# Side-chain swaps in a minibinder against transcription elongation factor GreAB

Target, GreAB from Imperialibacter: MNPIITKADHNTIKSLIANLPDHLKTAEIRQLTNELNRARVVANDKIPEDVIRLNSYFEIEEINSKQQINFTVTLPNKANIAEKRVSILSPLGIALIGFRKGMTVQWTLPGGPKKLKILKVEQAIEEAKIQTL

Starting binder: SNKEKKKLIRLLRRVVKYIEKAENKKNSKKYKRKAERLLKKIRKKFGLSRLQAYRLVFKEIVKIYL

Predicted complex (target, then binder):
């Protein structure tokens, strides 16, 4: 299944990758590049509400253990683990971006592959729009 | 050394405990501050960048939950 990504997020993520030093363009970054190339790029107002995009809060479950964790995916400069904000360029961010509630993604760890089911997606409230109301 | 590695992991897991406690809304700001202060202490003691410390905490979260 191809990821679904807004035009704005697609442009932003491509720029982040292009600005990485070559020694940081790991296998995971190449995977992200391939996902962007095969992505369904949609207008910002056409993306389903349950798709993980930049600044989405998500909850996932590892299928075998039934363990659940939650994070928000952000730009690298906004990442803060104490706030549970993970970078879009992290292995987890790369695995989840553009996929939606109910989907299962595979994430490879040194101990073997893990299957992560997406249980919940919440989109960010735009602070600038709130302040102008 | 092996002793230093064990100490680092123990401290990182304490950060994870603070992150979990921060999900209790009553004391969320308190525990987020405790997590950030402990991360700063870890970075100074072990000579780690902010990004390196971030990755190590994330790795411990993955070991515990995934």
């Amino acid at each position: 299944m191809n990821p679904i990504i807004t035009k704005a997020d697609h442009n932003t993520i491509k720029s982040l990758i292009a600005n990485l030093p070559d020694h940081l363009k790991t296998a995971e970054i190449r995977q992200l590049t391939n996902e962007l190339n095969r992505a369904r790029v949609v207008a910002n107002d056409k993306i389903p509400e349950d798709v993980i995009r930049l600044n989405s809060y998500f909850e996932i479950e590892e299928i075998n253990s039934k363990q659940q964790i939650n994070f928000t995916v952000t730009l690298p400069n906004k990442a803060n683990i104490a706030e549970k904000r993970v970078s879009i360029l992290s292995p987890l961010g790369i695995a989840l971006i553009g996929f939606r509630k109910g989907m299962t993604v595979q994430w490879t760890l040194p101990g073997g592959p893990k299957k992560l089911k997406i249980l919940k997606v919440e989109q960010a409230i735009e602070e600038a729009k709130i302040q102008t109301l | 050394s092996n002793k230093e590695k064990k100490k680092l992991i123990r401290l990182l897991r304490r950060v994870v405990k603070y992150i979990e406690k921060a999900e209790n809304k009553k004391n969320s700001k308190k525990y987020k501050r405790k997590a950030e202060r402990l991360l700063k202490k870890i970075r100074k003691k072990f000579g780690l960048s902010r990004l390196q410390a971030y990755r190590l905490v994330f790795k411990e979260i993955v070991k515990i939950y995934l």

All structures and binding outcomes here came from computed predictions of the interface, not from measurements.

## Variant 1: F58L, K63E

The starting binder served as the first reference. In its third helix, F58 lay against target F71, V86, L92 and W107, while K63 had no lasting contact. The variant came out ahead in the prediction and became the reference. L58 touched target F71, I81 and V86, and E63 stayed free. Leucine may have fitted this hydrophobic patch more easily, although neither swap was tested alone.

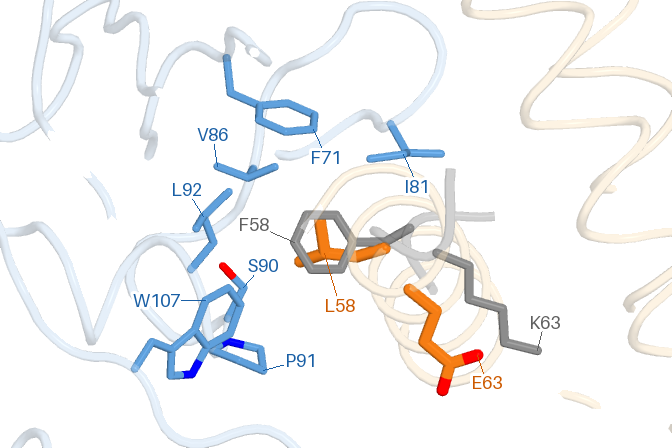
F58L and K63E near target F71, I81, V86, L92 and W107, with old side chains gray, new ones orange and target residues blue. Only one of the repeated predictions is pictured each time, with dashes for its possible hydrogen bonds; a bond that most other predictions lack is treated as absent in the text.

## Variant 2: E23D, V62A

Binder E23, in the first helix, hydrogen-bonded to target N70 and formed a salt bridge with K84; binder V62 rested on target W107. Shortening both brought a predicted loss, and the model could not place the binder reliably. Reduced reach toward the lysine or reduced cover of the tryptophan could have been responsible.

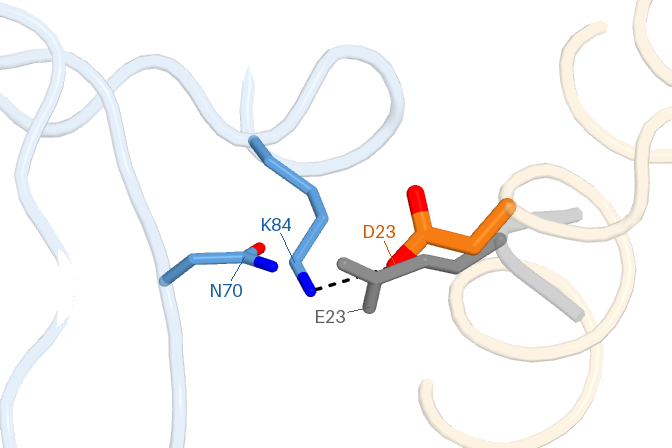
E23D beside target N70 and K84.

## Variant 3: L51Q, Y54D

In the third helix, binder L51 had no stable partner, whereas Y54 lay on target I81, V86 and S90 and hydrogen-bonded to the S87 backbone. The variant scored far above the reference and replaced it. D54 touched target I81 and hydrogen-bonded to its backbone, while Q51 grazed P76. Binder R55 also reached target E28 and P91, and L58 reached L92. A short backbone-binding side chain plausibly let the helix seat better, though the two swaps were not separated.

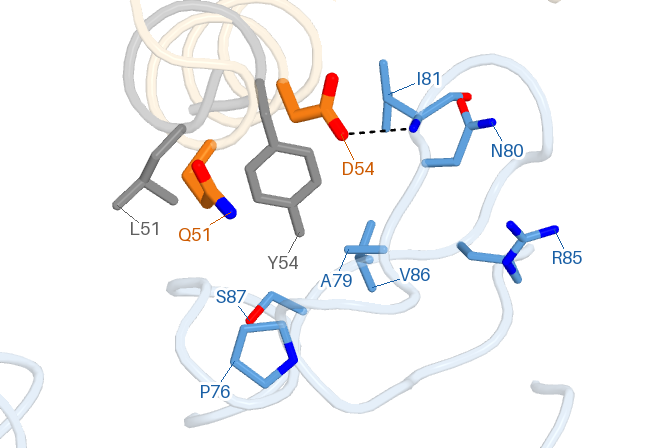
Y54D and L51Q near target P76, I81, V86 and S87.

## Variant 4: I61T, V62I, Y65F, L66I

At the binder's C-terminal end, I61 touched target F71 and I81, V62 touched W107 and L109, and Y65 touched I69. Binder L66 met target Q67 and I69, with a backbone hydrogen bond to K114. The prediction was essentially unchanged, so the reference stayed. T61 kept target F71, I62 and F65 kept their partners, and I66 met target E62, I69 and L116. Largely preserved nonpolar packing probably explained the tolerance.

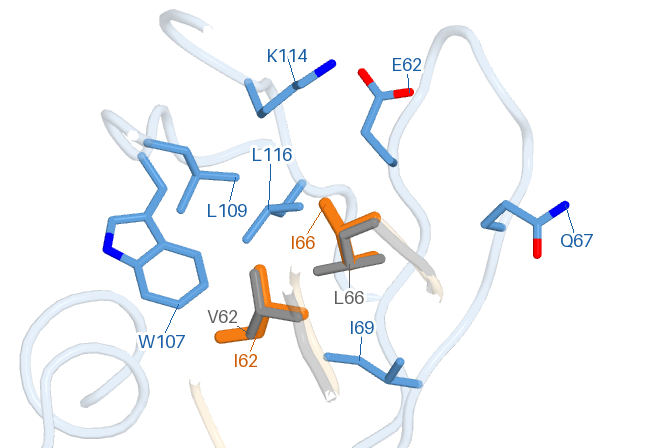
L66I and V62I near target I69, W107, L109 and L116.

## Variant 5: I19T, R50K

Binder I19, in the first helix, packed against target I81, A82 and K84, while R50 only brushed A79 and N80. This pair fell behind in the prediction. T19 retained only target A82, and K50 hydrogen-bonded to the A79 backbone. The smaller, more polar threonine likely covered the target loop less well.

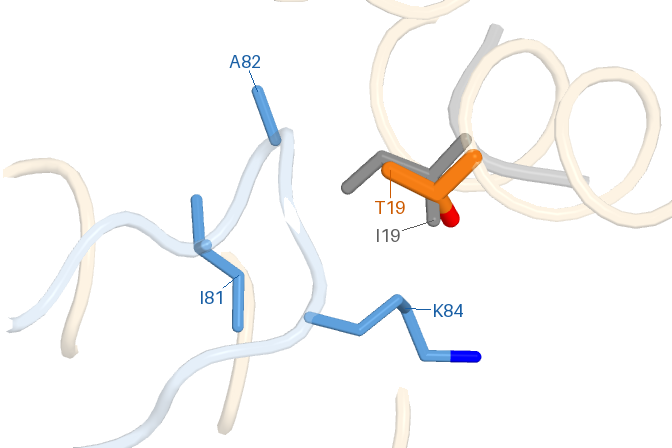
I19T beside target I81, A82 and K84.

## Variant 6: E23A, R55K

Both original binder residues formed salt bridges, E23 with target K84 and R55 with target E28; R55 also lay on P91. A large predicted loss followed. K55 preserved both of arginine's contacts, but A23 no longer engaged the target, pointing to the missing glutamate as the likelier cause.

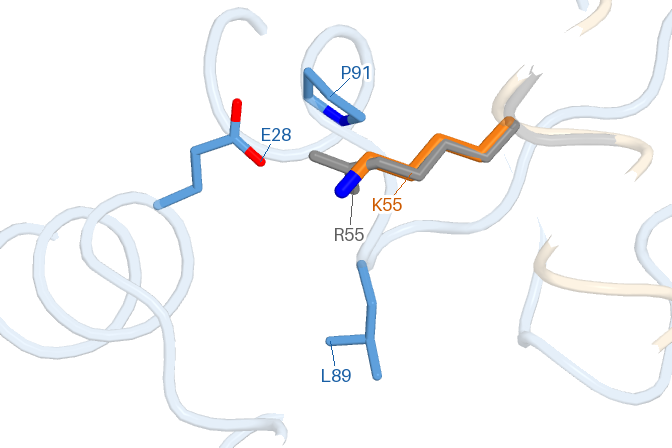
R55K near target E28, L89 and P91.

## Variant 7: E23K, L66D

Binder E23 paired with target K84, and the terminal L66 contacted target Q67, I69 and, through its backbone, K114. The variant scored far below the reference, with no dependable binding arrangement. K23 would have faced another lysine, and D66 would have brought charge to target I69; either could have been costly.

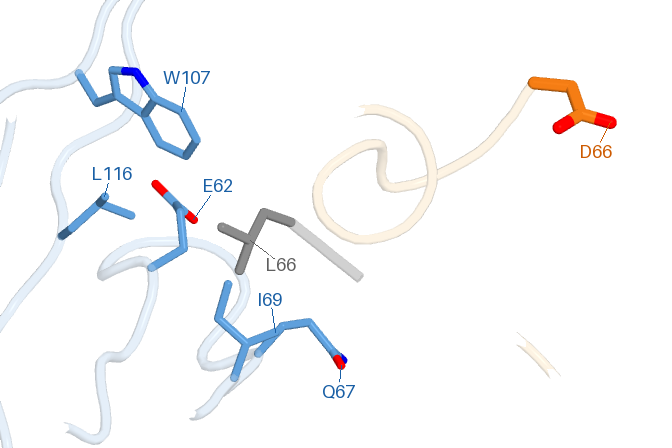
L66D, overlaid on the reference pose, near target E62, Q67, I69 and L116.

## Variant 8: L39I, R55M

Binder L39, in the second helix, skimmed target I81 and A82, and R55 contacted target E28 and P91. The variant finished level with the reference and was not retained. I39 remained peripheral, while M55 lay on target S90 and P91. The salt bridge to E28 therefore appeared dispensable.

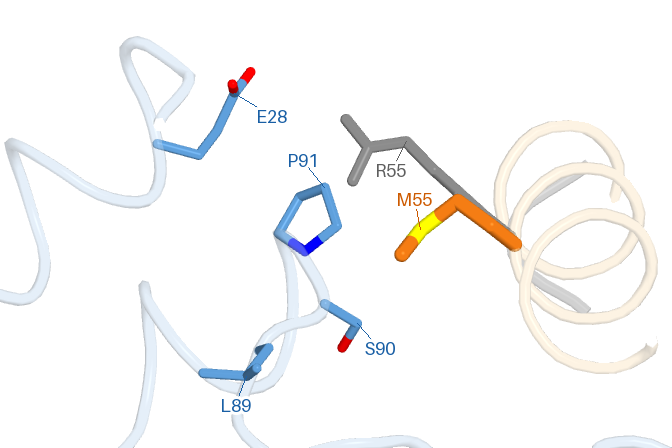
R55M near target E28, S90 and P91.

## Variant 9: R55N, Y65H

These swaps replaced binder R55, the partner of target E28 and P91, and Y65, which leaned on target I69. The prediction hardly moved, and the reference stood. N55 only grazed target S90 and P91, while H65 kept I69. New contacts from binder L58 to target W107 and binder K59 to target P110 may have offset any loss.

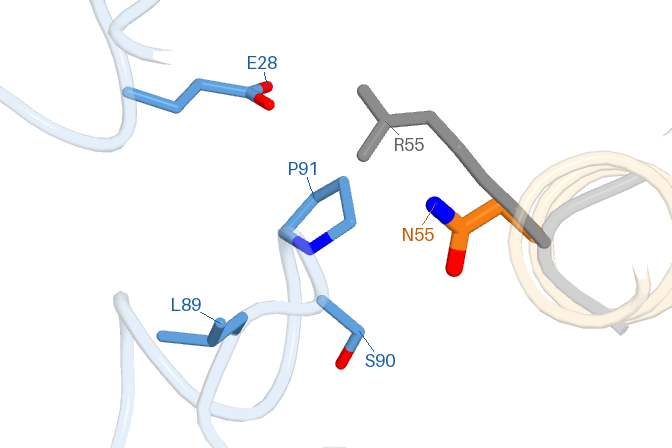
R55N near target E28, S90 and P91.

## Variant 10: E36N, L58I

Binder E36 hydrogen-bonded to target N80 and touched A82, close to the like-charged E83. Binder L58 contacted target F71, V86 and L92. The variant came out behind in the prediction. N36 lost the hydrogen bond, and I58 touched only target I81 and V86. Weaker loop contact or isoleucine's different branching may have outweighed any relief from charge repulsion.

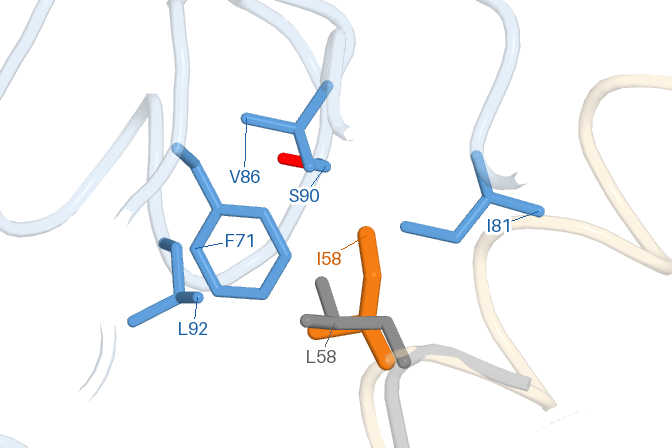
L58I near target F71, I81, V86 and L92.

## Variant 11: I19Y, L39Y

Tyrosines replaced binder I19, which sat against target I81, A82 and K84, and L39, which lightly touched I81 and A82. The predicted loss was large. Y19 kept only target A82, and Y39 had no persistent partner. Binder K32 also lost its salt bridge to target E83, and binder E36 its hydrogen bond to N80, suggesting that the rings crowded this loop.

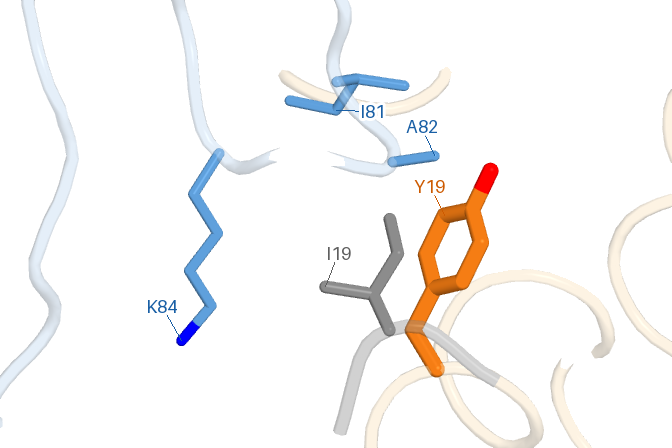
I19Y beside target I81, A82 and K84.

## Variant 12: E23I, L58I, I61F, Y65V

Binder E23 had paired with target K84, L58 with F71, V86 and L92, I61 with F71 and I81, and Y65 with I69. The combination landed far behind in the prediction, and the binder shifted. I23 touched target K84 without a salt bridge, I58 left F71, F61 met I69 and F71, and V65 grazed Q67. Binder D54 lost its hydrogen bond to target I81. No single swap could be blamed.

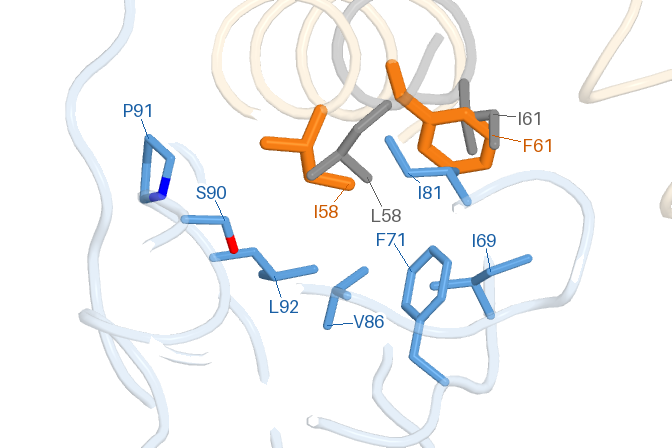
L58I and I61F near target I69, F71, I81, P91 and L92.

## Variant 13: Q51N, R55Q, I61A, L66P

Binder Q51 brushed target P76, R55 met E28 and P91, I61 met F71 and I81, and L66 met Q67, I69 and K114. The variant scored far below the reference and adopted an altered pose. Q55 touched target P91 and hydrogen-bonded to W107, but N51 and P66 disengaged, and A61 only skimmed Q67 and I69. Binder D54's hydrogen bond disappeared. Since position 55 had tolerated other swaps, lost packing at 61 and 66 seemed the likelier explanation.

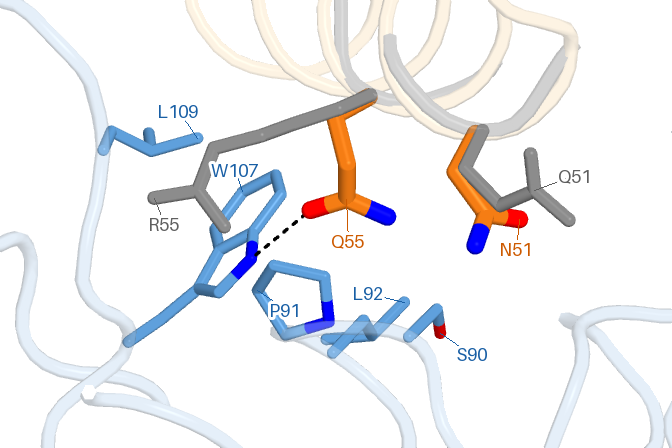
R55Q and Q51N, with the old binder overlaid on the new pose, near target S90, P91 and W107.

## Variant 14: D54G, V62H

Binder D54 held the backbone of target I81, and V62 rested against target W107 and L109. A large predicted loss resulted, and the binder's placement became uncertain. Glycine removed the hydrogen-bonding side chain and may have loosened the helix, while histidine was perhaps too bulky for its site.

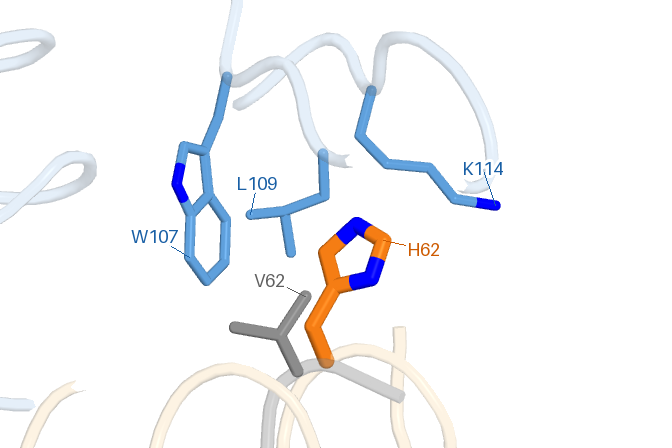
V62H near target W107, L109 and K114.

## Variant 15: Q51R, L58I

Binder Q51 made glancing contact with target P76, while L58 packed against target F71, V86 and L92. The pair scored below the reference. R51 brushed target L20, L24, I29 and L89, and I58 again traded F71 and L92 for I81. This recurring pattern suggested that isoleucine fitted the patch less well than leucine.

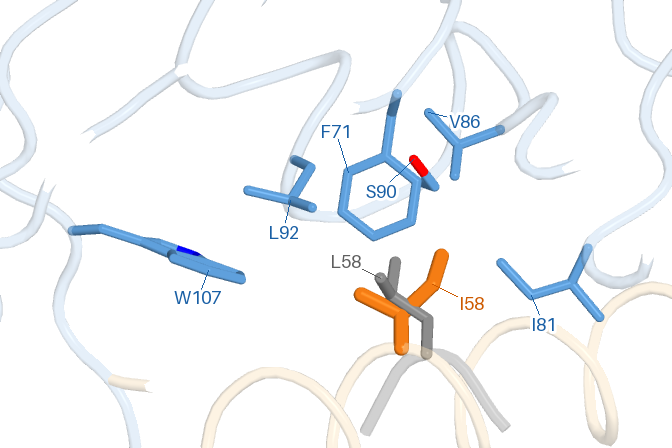
L58I near target F71, I81, V86 and L92.

## Variant 16: E23L, D54F

Hydrophobic residues replaced two binder acids: E23, paired with target K84, and D54, bonded to the target I81 backbone. The variant fell far behind in the prediction, without a well-defined pose. Neither new side chain could make those polar interactions, which probably helped position the binder.

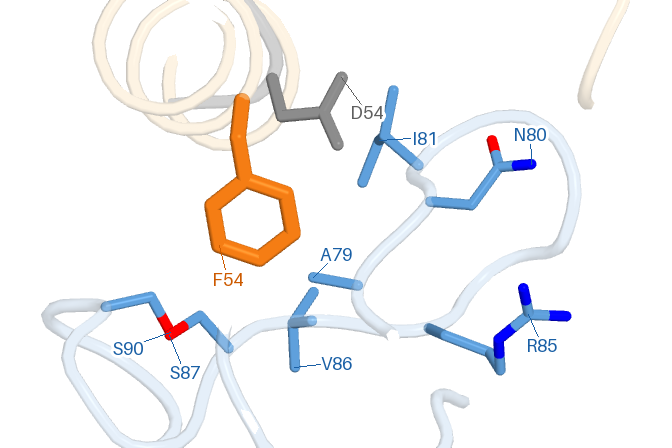
D54F, overlaid on the reference pose, near target N80, I81, V86 and S87.

## Variant 17: V16A, K32V, R50K, K59E

Binder K32, in the second helix, formed a salt bridge with target E83, and R50 grazed A79 and N80. Binder V16 and K59 had no regular partners. The swaps gave a predicted gain and were carried forward as the new reference. V32 touched target A82, K50 hydrogen-bonded to the A79 backbone, and E59 lay against W107 and L109; A16 remained free. Binder L58 added target I81 and W107, and binder E20 paired with K84. Together these plausibly outweighed the lost contacts, including binder Y65's with target I69.

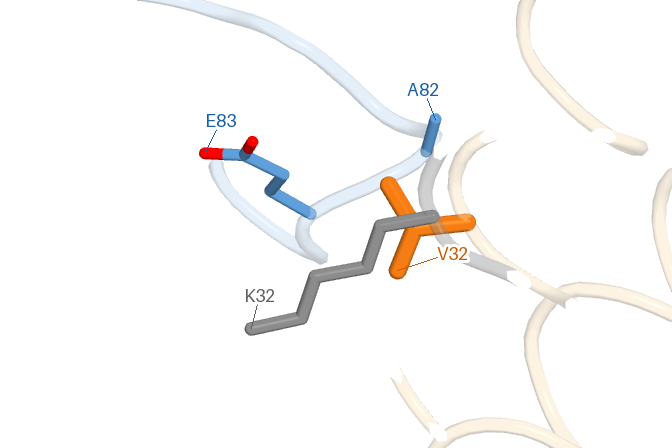
K32V beside target A82 and E83.

## Variant 18: V57I, L66Y

Binder V57 touched target I81, while L66 lay against target E62, Q67, Q68 and I69 and made a backbone hydrogen bond with S65. Enlarging both produced a large predicted loss. I57 kept target I81, but Y66 disengaged, and binder E20 and D54 lost their polar links. Extra bulk at either position may have disturbed the fit.

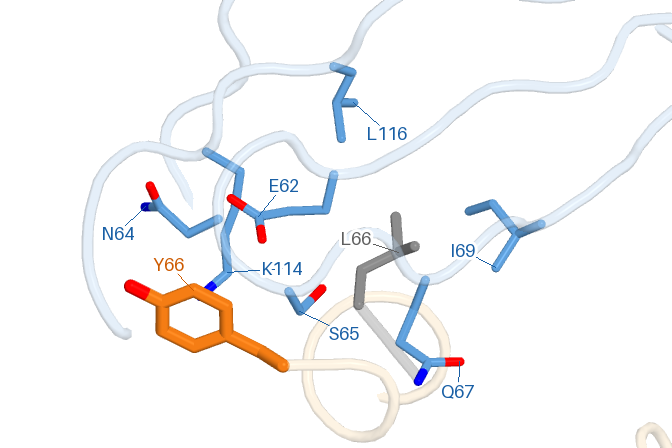
L66Y near target E62, S65, Q67 and I69.

## Variant 19: E20D, R55F, V62T, E63K

Binder E20 paired with target K84, R55 met E28 and P91, and V62 met W107, L109 and K114. Binder E63 touched target L109 and hydrogen-bonded to the G111 backbone. The prediction was about even, leaving the reference in place. D20 disengaged, F55 touched target S90, T62 kept W107 and L109, and K63 grazed P110. The lost polar contacts apparently mattered little in this combination.

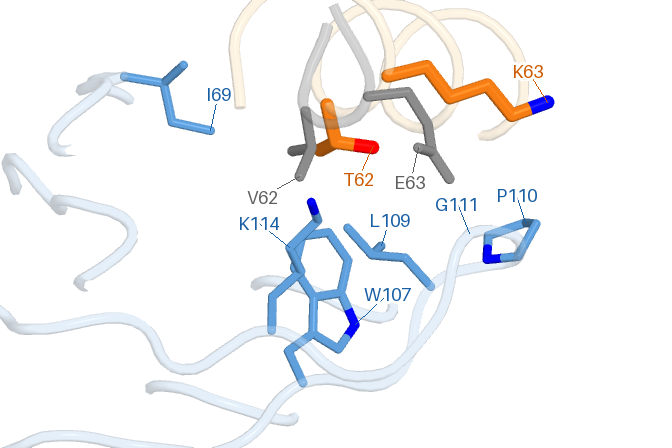
V62T and E63K near target W107, L109, P110 and G111.

## The best design and what the target favored

Variant 17 was the best overall and scored far above the start, with a confidently predicted interface. It carried V16A, K32V, R50K, L51Q, Y54D, F58L, K59E and K63E.

Final binder: SNKEKKKLIRLLRRVAKYIEKAENKKNSKKYVRKAERLLKKIRKKFGLSKQQADRLVLEEIVEIYL

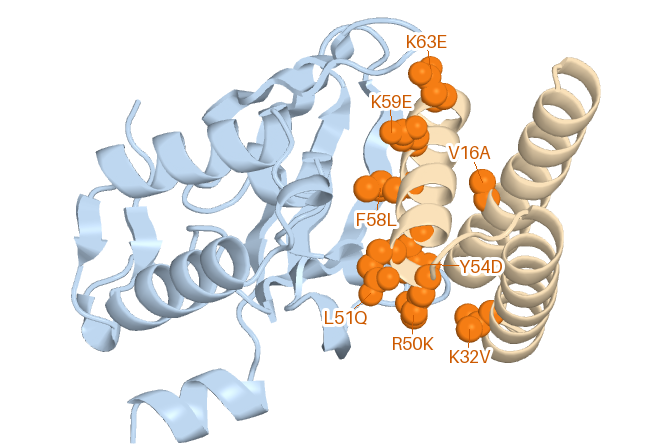
The final complex, with the target pale blue, the binder pale orange and side chains differing from the start as orange spheres.

Because swaps always came in groups, preferences at single positions remained inferences. The predictions favored a compact nonpolar face on the binder's third helix: leucine at 58 against target F71, I81, V86, L92 and W107, supported by V57, I61 and V62. Threonine was tolerated at 61 or 62, and isoleucine at 62. Binder position 66 suited leucine or isoleucine near target I69.

Around the target's A79–K84 stretch, the predictions favored binder aspartate at 54 for the I81 backbone, isoleucine at 19, and glutamate at 23 beside K84; every variant replacing any of these three came out behind. Binder positions 55 and 65 were more permissive. The changes to avoid, on these predictions, were isoleucine at 58, alanine at 61 or 62, aspartate or proline at 66, and aromatic rings at 19, 54, 61, 62 or 66.